Engineer: A helical glutamine on the target, an iron-binding protein from Alcaligenaceae, offers its backbone to this nanobody.

The target is: MRYNAQVESYFKQPEHAGVIAIATAKAGSALAGSVQEGAAIKLSLGVDESGVIQQARFQAYGCGATIAAAEYACRWAEGKPVEQLASLTSAELMQALDLPAVKLHSAILAVEVLRDAGSKIVPSQGE

The starting nanobody is: QVQLQESGGGLVQAGGSLRLSCAASGNISSLYSMGWYRQAPGKEREFVAAISTGGGTYYADSVKGRFTISRDNAKNTVYLQMNSLKPEDTAVYYCASLGGRYWGQGTQVTVSS

Modelled complex:
Amino acid sequence: MRYNAQVESYFKQPEHAGVIAIATAKAGSALAGSVQEGAAIKLSLGVDESGVIQQARFQAYGCGATIAAAEYACRWAEGKPVEQLASLTSAELMQALDLPAVKLHSAILAVEVLRDAGSKIVPSQGE
Amino acid sequence: QVQLQESGGGLVQAGGSLRLSCAASGNISSLYSMGWYRQAPGKEREFVAAISTGGGTYYADSVKGRFTISRDNAKNTVYLQMNSLKPEDTAVYYCASLGGRYWGQGTQVTVSS
Repeated sequence: MRYNAQVESYFKQPEHAGVIAIATAKAGSALAGSVQEGAAIKLSLGVDESGVIQQARFQAYGCGATIAAAEYACRWAEGKPVEQLASLTSAELMQALDLPAVKLHSAILAVEVLRDAGSKIVPSQGE
Repeated sequence: QVQLQESGGGLVQAGGSLRLSCAASGNISSLYSMGWYRQAPGKEREFVAAISTGGGTYYADSVKGRFTISRDNAKNTVYLQMNSLKPEDTAVYYCASLGGRYWGQGTQVTVSS
């Protein structure tokens, strides 16, 4: 499978890979997929008091498309209100990354984990 | 060993309906995002519909509004309800886990005009 330049950049230099590095007023995280399925994404959101995403980070298991989808979702989410997270669709992500149809699973995991992380945002306990 | 087994295919007139079933062994349908793919003669296998472990449903544009995927985890079974069938829907339909680990053997659907 050959990836286009954007996908290669995202999986080779996944700038949003990791954990939330700054304290924020609210936070949430979720896991989609599993090692058993061959693809998994854990995604974390740090959110300010006004409900805007300040930082999004992920840890992923899977192929380059899974990493690129998670990276794209994090880049897309930063700067957005939590209420807008459901507007990212798997079809939009597939088109944006020019992913082949066989990589649909990666796009589904990325959009679902983003929405799920957003639904789990609660005030941070401090740490 | 057979992990996924499709049933419910057959011959139907255009405009008609069929319901495909995919019986999965163990807890495959609850542990994996599941989907349906199809392959017509001389064409590549294509995505039709998916249901994620979280219950989200996804469809190819060519079947949106006509096909419905569902899952009964108590029966470990995935379904594809196909309405308003067209001759273009003629294909072998495969049940699969979305990561590609498990594939069924396929069931033939033929839509006559």

How do they meet?

Analyst: With each chain numbered sequentially, not by an antibody scheme, that glutamine is Q36. The binder's CDR1 meets target Q36 and E37, CDR2 meets I108 and E112, and CDR3 reaches Q36 and H105. All structures and outcomes here are computed, and none comes from an experiment.

Engineer: The first variant combines L98->F and G99->D in CDR3. L98 rests against target H105, while G99 grazes E37 and H105. What happens?

Analyst: Predicted affinity decreases sharply, and no reliable pose emerges. The ring may crowd H105, or the aspartate may repel E37, but their effects cannot be separated.

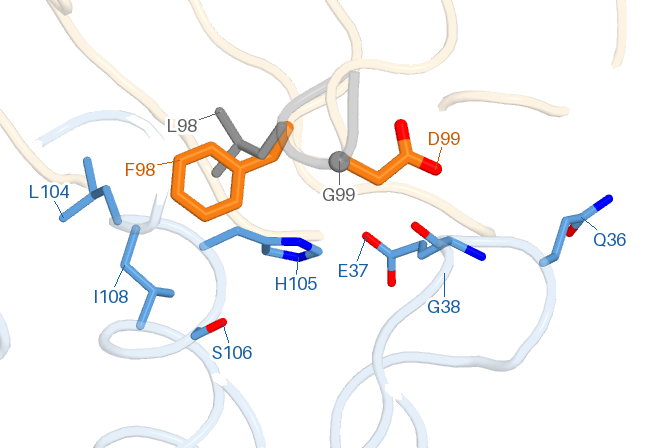
L98->F and G99->D are laid onto the earlier pose near target E37 and H105, with old side chains gray, new ones orange and target residues blue. Each close-up shows one of several predicted models, with close polar atoms joined by dashes; the text follows the consensus of the predictions, so the two can differ.

Engineer: What about S33->H in CDR1, where serine's backbone hydrogen-bonds to target E37?

Analyst: It ranks far lower, with no dependable placement. Histidine is probably too bulky to let the backbone approach E37.

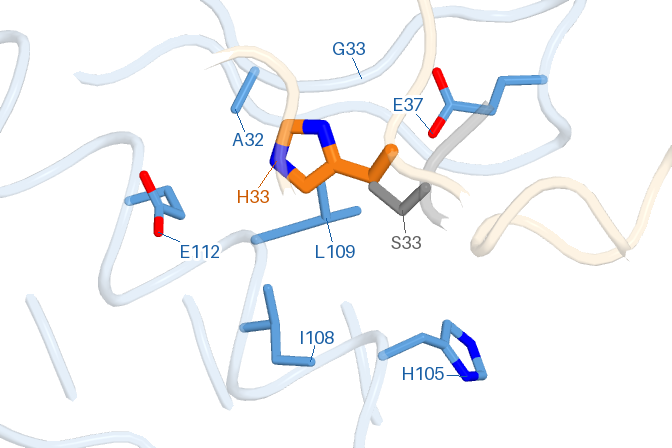
S33->H is shown with target E37, H105 and I108.

Engineer: In CDR2, Y58 lies against target I108 and E112 and hydrogen-bonds to E112. How does Y58->F fare?

Analyst: The calculation strongly disfavors it and leaves the pose uncertain. Only the hydroxyl is removed, which suggests that its bond to the carboxylate matters.

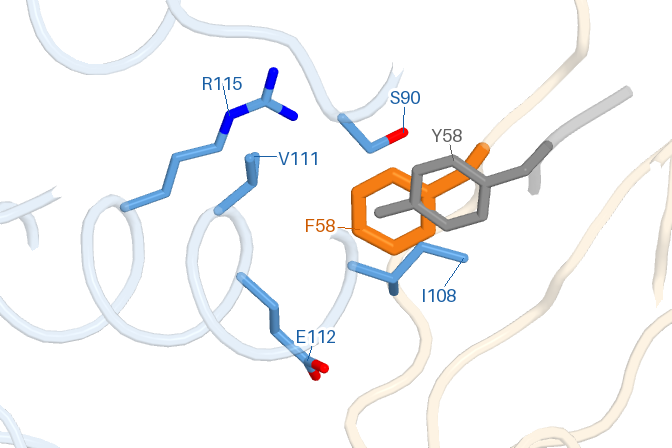
Y58->F is shown with target I108 and E112.

Engineer: And T53->H, at a CDR2 threonine that just brushes target E37?

Analyst: The predicted effect is negative, so the starting design remains the baseline. There is no trustworthy pose, and so faint an original contact explains little.

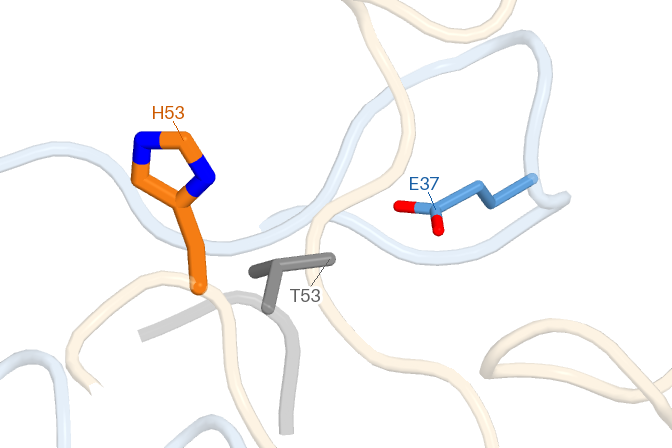
T53->H is shown with target E37.

Engineer: Next come S29->K and Y32->L together in CDR1. S29 has no stable contact, while Y32 leans on target Q36 and E37 and hydrogen-bonds to the Q36 backbone.

Analyst: This variant ranks higher and becomes the baseline. L32 keeps the packing without the hydrogen bond, and the backbones of binder K29 and S30 now bond to Q36. Binder R101 gains a bond to the target's V35 backbone, and binder Y102 settles against Q36. The loops may fit more closely around the glutamine, though neither substitution can be credited alone.

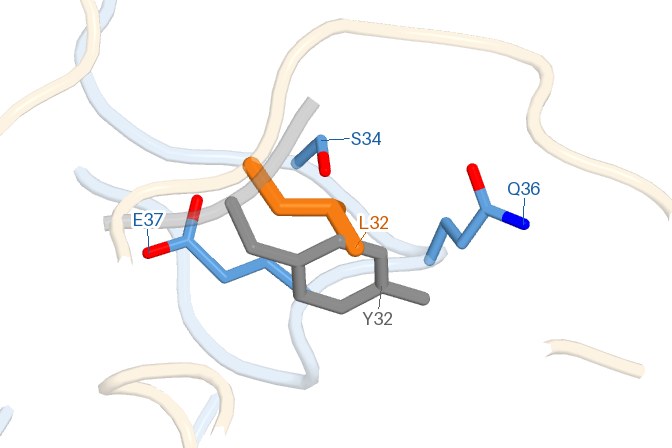
Y32->L is shown with target S34, Q36 and E37.

Engineer: N27 in CDR1 hydrogen-bonds to target Q36 through its own backbone. What does N27->V do?

Analyst: Predicted affinity is essentially unchanged, and the baseline keeps N27. Valine makes the same backbone bond, so the asparagine amide appears dispensable.

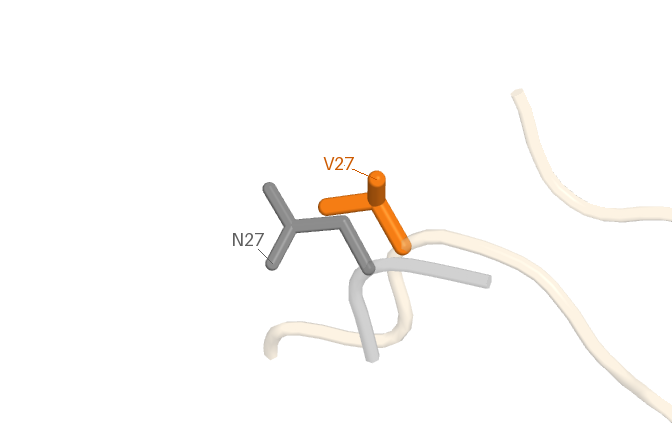
N27->V is shown with no target residue near enough to draw.

Engineer: How about L32->E, where the leucine sits against target Q36 and E37?

Analyst: The predicted effect is strongly negative, with no convincing pose. Tyrosine and leucine both supply uncharged packing surface, whereas a carboxylate probably repels E37.

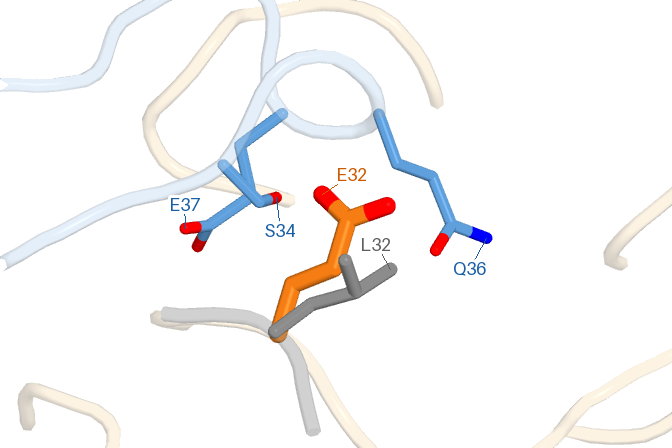
L32->E is shown with target S34, Q36 and E37.

Engineer: In CDR3, G99 only skims target E37 and H105. What comes of G99->T?

Analyst: Predicted affinity increases, and T99 joins the baseline. It fits against both residues and hydrogen-bonds to the E37 backbone, although binder Y58 loses its packing against target E112. A small polar side chain seems to fill space that glycine leaves empty.

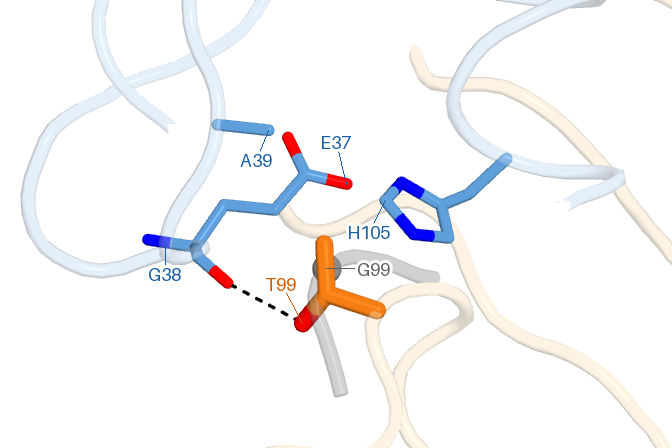
G99->T is shown with target E37, G38, A39 and H105.

Engineer: S30 in CDR1 hydrogen-bonds to target S34 and Q36, also reaching Q36 through its backbone. What about S30->F?

Analyst: That ranks far lower and cannot be placed reliably. Phenylalanine lacks the hydroxyl and is probably too large for this polar spot.

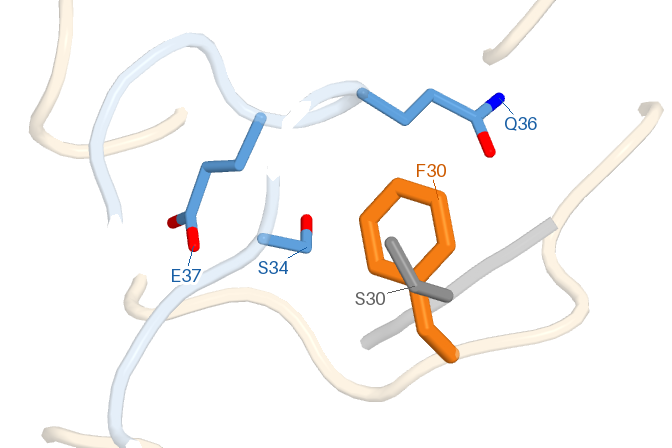
S30->F is shown with target S34, Q36 and E37.

Engineer: Back at N27, with its backbone bond to target Q36, how does N27->G compare?

Analyst: It is disfavored by the calculation. The bond disappears, leaving only a glancing contact with Q36. Since valine preserves that bond, glycine's flexibility is the likely problem.

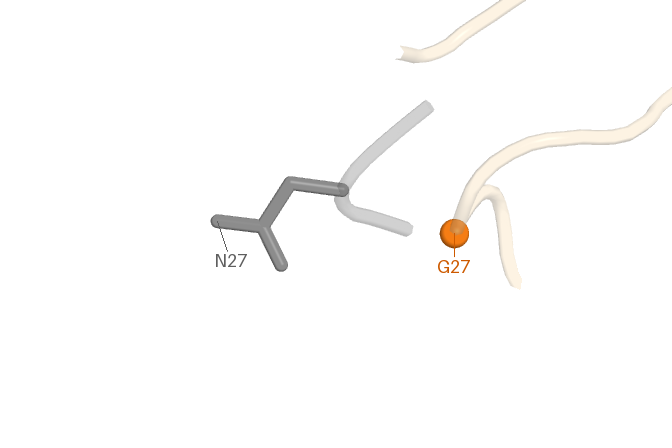
N27->G is shown with no target residue within drawing range.

Engineer: Another variant pairs L31->I with T99->G. L31 in CDR1 hardly reaches target E37, while T99 bonds to the E37 backbone and contacts E37 and H105.

Analyst: Predicted affinity decreases greatly. I31 has no lasting contact, and G99 merely grazes E37 and H105, though binder Y58 regains its packing against target E112. Given the earlier gain from threonine alone, its removal probably contributes, but the share of I31 is unknown.

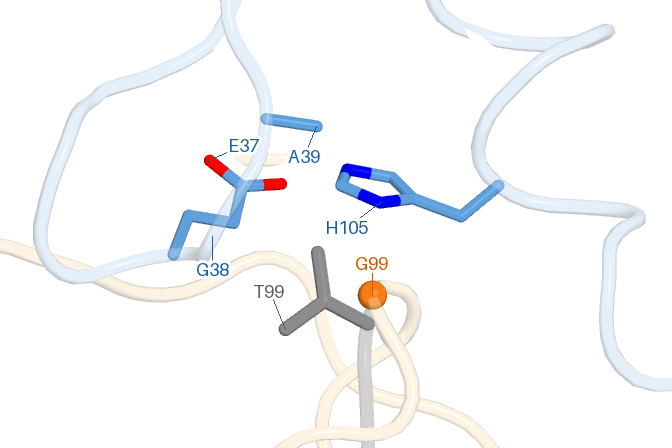
T99->G is shown with target E37, G38, A39 and H105.

Engineer: What does Y58->F do in the current baseline, where Y58 touches target I108 and hydrogen-bonds to E112?

Analyst: It again ranks far lower, this time with an interpretable pose. F58 lies against I108 and E112. Binder F47 and L98 also gain packing with I108, and binder S52 with E112. The added contact apparently cannot replace the hydroxyl's hydrogen bond.

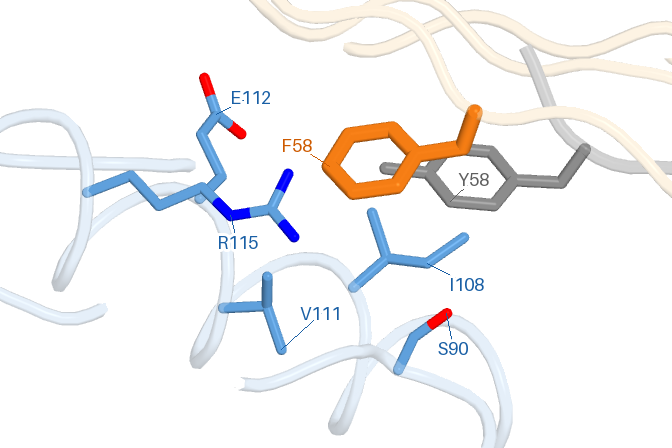
Y58->F is shown with target S90, I108 and E112.

Engineer: Y102 in CDR3 rests on target Q36 and hydrogen-bonds to its backbone. What follows from Y102->L?

Analyst: The predicted effect is large and negative, and the pose is unresolved. Leucine offers neither a flat ring nor a hydroxyl, so hydrophobicity alone seems insufficient.

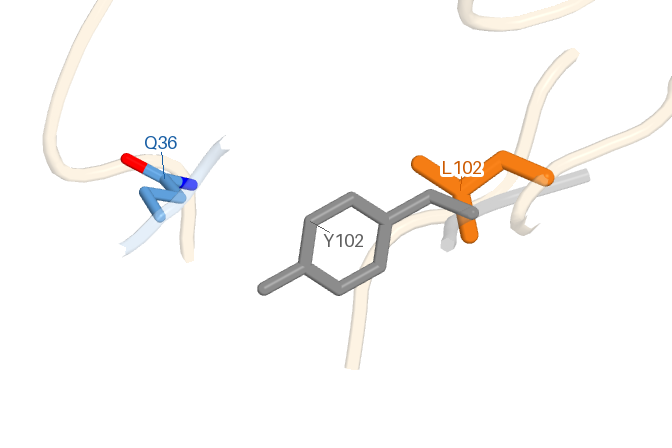
Y102->L is shown with target Q36.

Engineer: And Y102->N, at that same contact with target Q36?

Analyst: The calculation heavily disfavors it too, with no settled pose. Asparagine can hydrogen-bond, but probably lacks tyrosine's reach and packing surface.

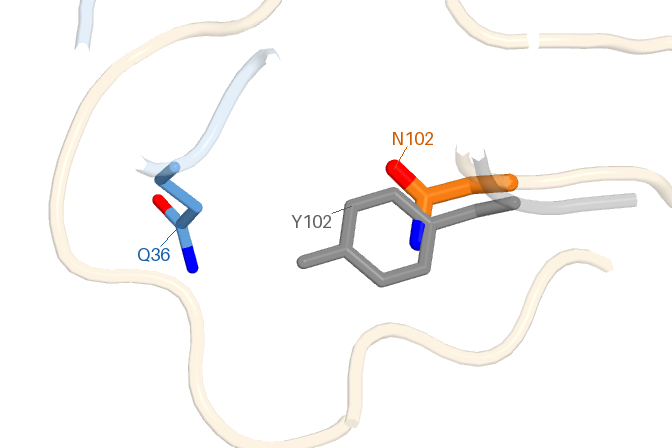
Y102->N is shown with target Q36.

Engineer: Consider S33->L with Y58->M. S33 now bonds to target E37 through both backbone and side chain, while Y58 touches target I108 and bonds to E112.

Analyst: The pair ranks far below the baseline, without a credible pose. Each substitution removes a hydroxyl that bonds to a target glutamate, so either or both could be responsible.

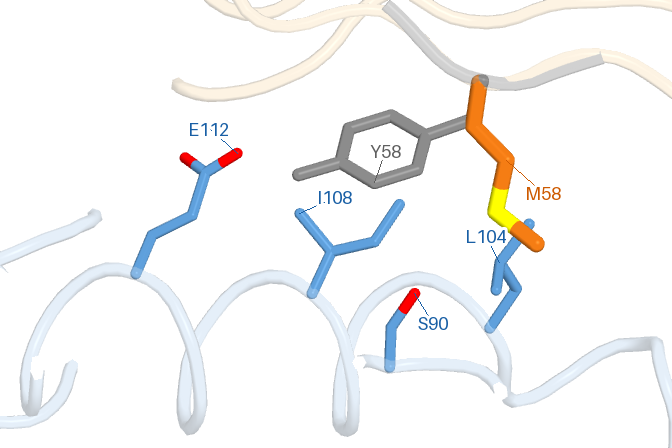
Y58->M is laid onto the earlier pose near target L104, I108 and E112.

Engineer: G54 in CDR2 makes only faint contact with target E112. How does G54->L fare?

Analyst: It is favored by the calculation and enters the baseline. L54 lies against target E112 and D116, and binder Y58 recovers its packing with E112. Leucine plausibly covers the nonpolar stems of these acidic side chains.

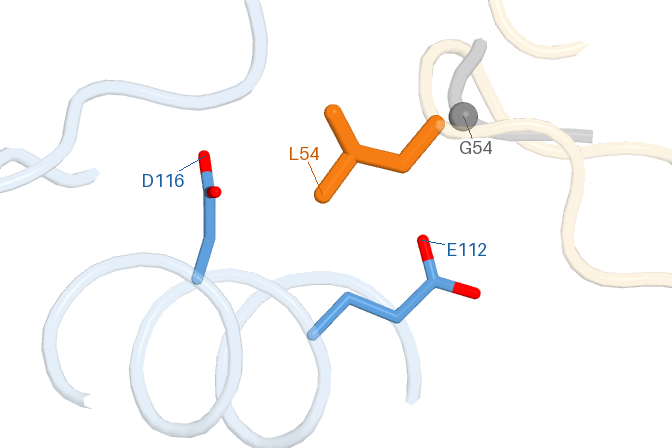
G54->L is shown with target E112 and D116.

Engineer: Which design is best overall?

Analyst: The one carrying S29->K, Y32->L, G54->L and G99->T. It ranks far higher than the start, and its predicted interface is moderately confident.

Its sequence is: QVQLQESGGGLVQAGGSLRLSCAASGNIKSLLSMGWYRQAPGKEREFVAAISTLGGTYYADSVKGRFTISRDNAKNTVYLQMNSLKPEDTAVYYCASLTGRYWGQGTQVTVSS

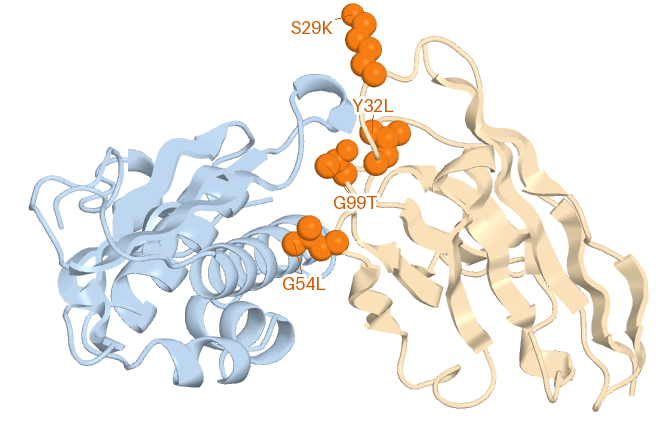
The whole final complex is shown with the target pale blue, the binder pale orange and side chains that differ from the start as orange spheres.

Engineer: So what does this target want from a binder?

Analyst: Around target Q36 and E37, the predictions favor a close, hydrogen-bonded fit. On the binder, that means small serines at 30 and 33, uncharged packing at 32, threonine at 99 and tyrosine at 102. Binder positions 27 and 29 contribute through their backbones, with asparagine or valine tolerated at 27.

At target I108, E112 and D116, they favor binder tyrosine at 58, complete with its hydroxyl, and leucine at 54. Binder F47, S52, L98 and R101 also make contacts, but no variant tests them individually.

The predictions argue against bulky residues at binder positions 30 and 33, an acid at 32 beside target E37, glycine at 27, 54 or 99, and trading a hydrogen-bonding tyrosine at 58 or 102 for packing alone.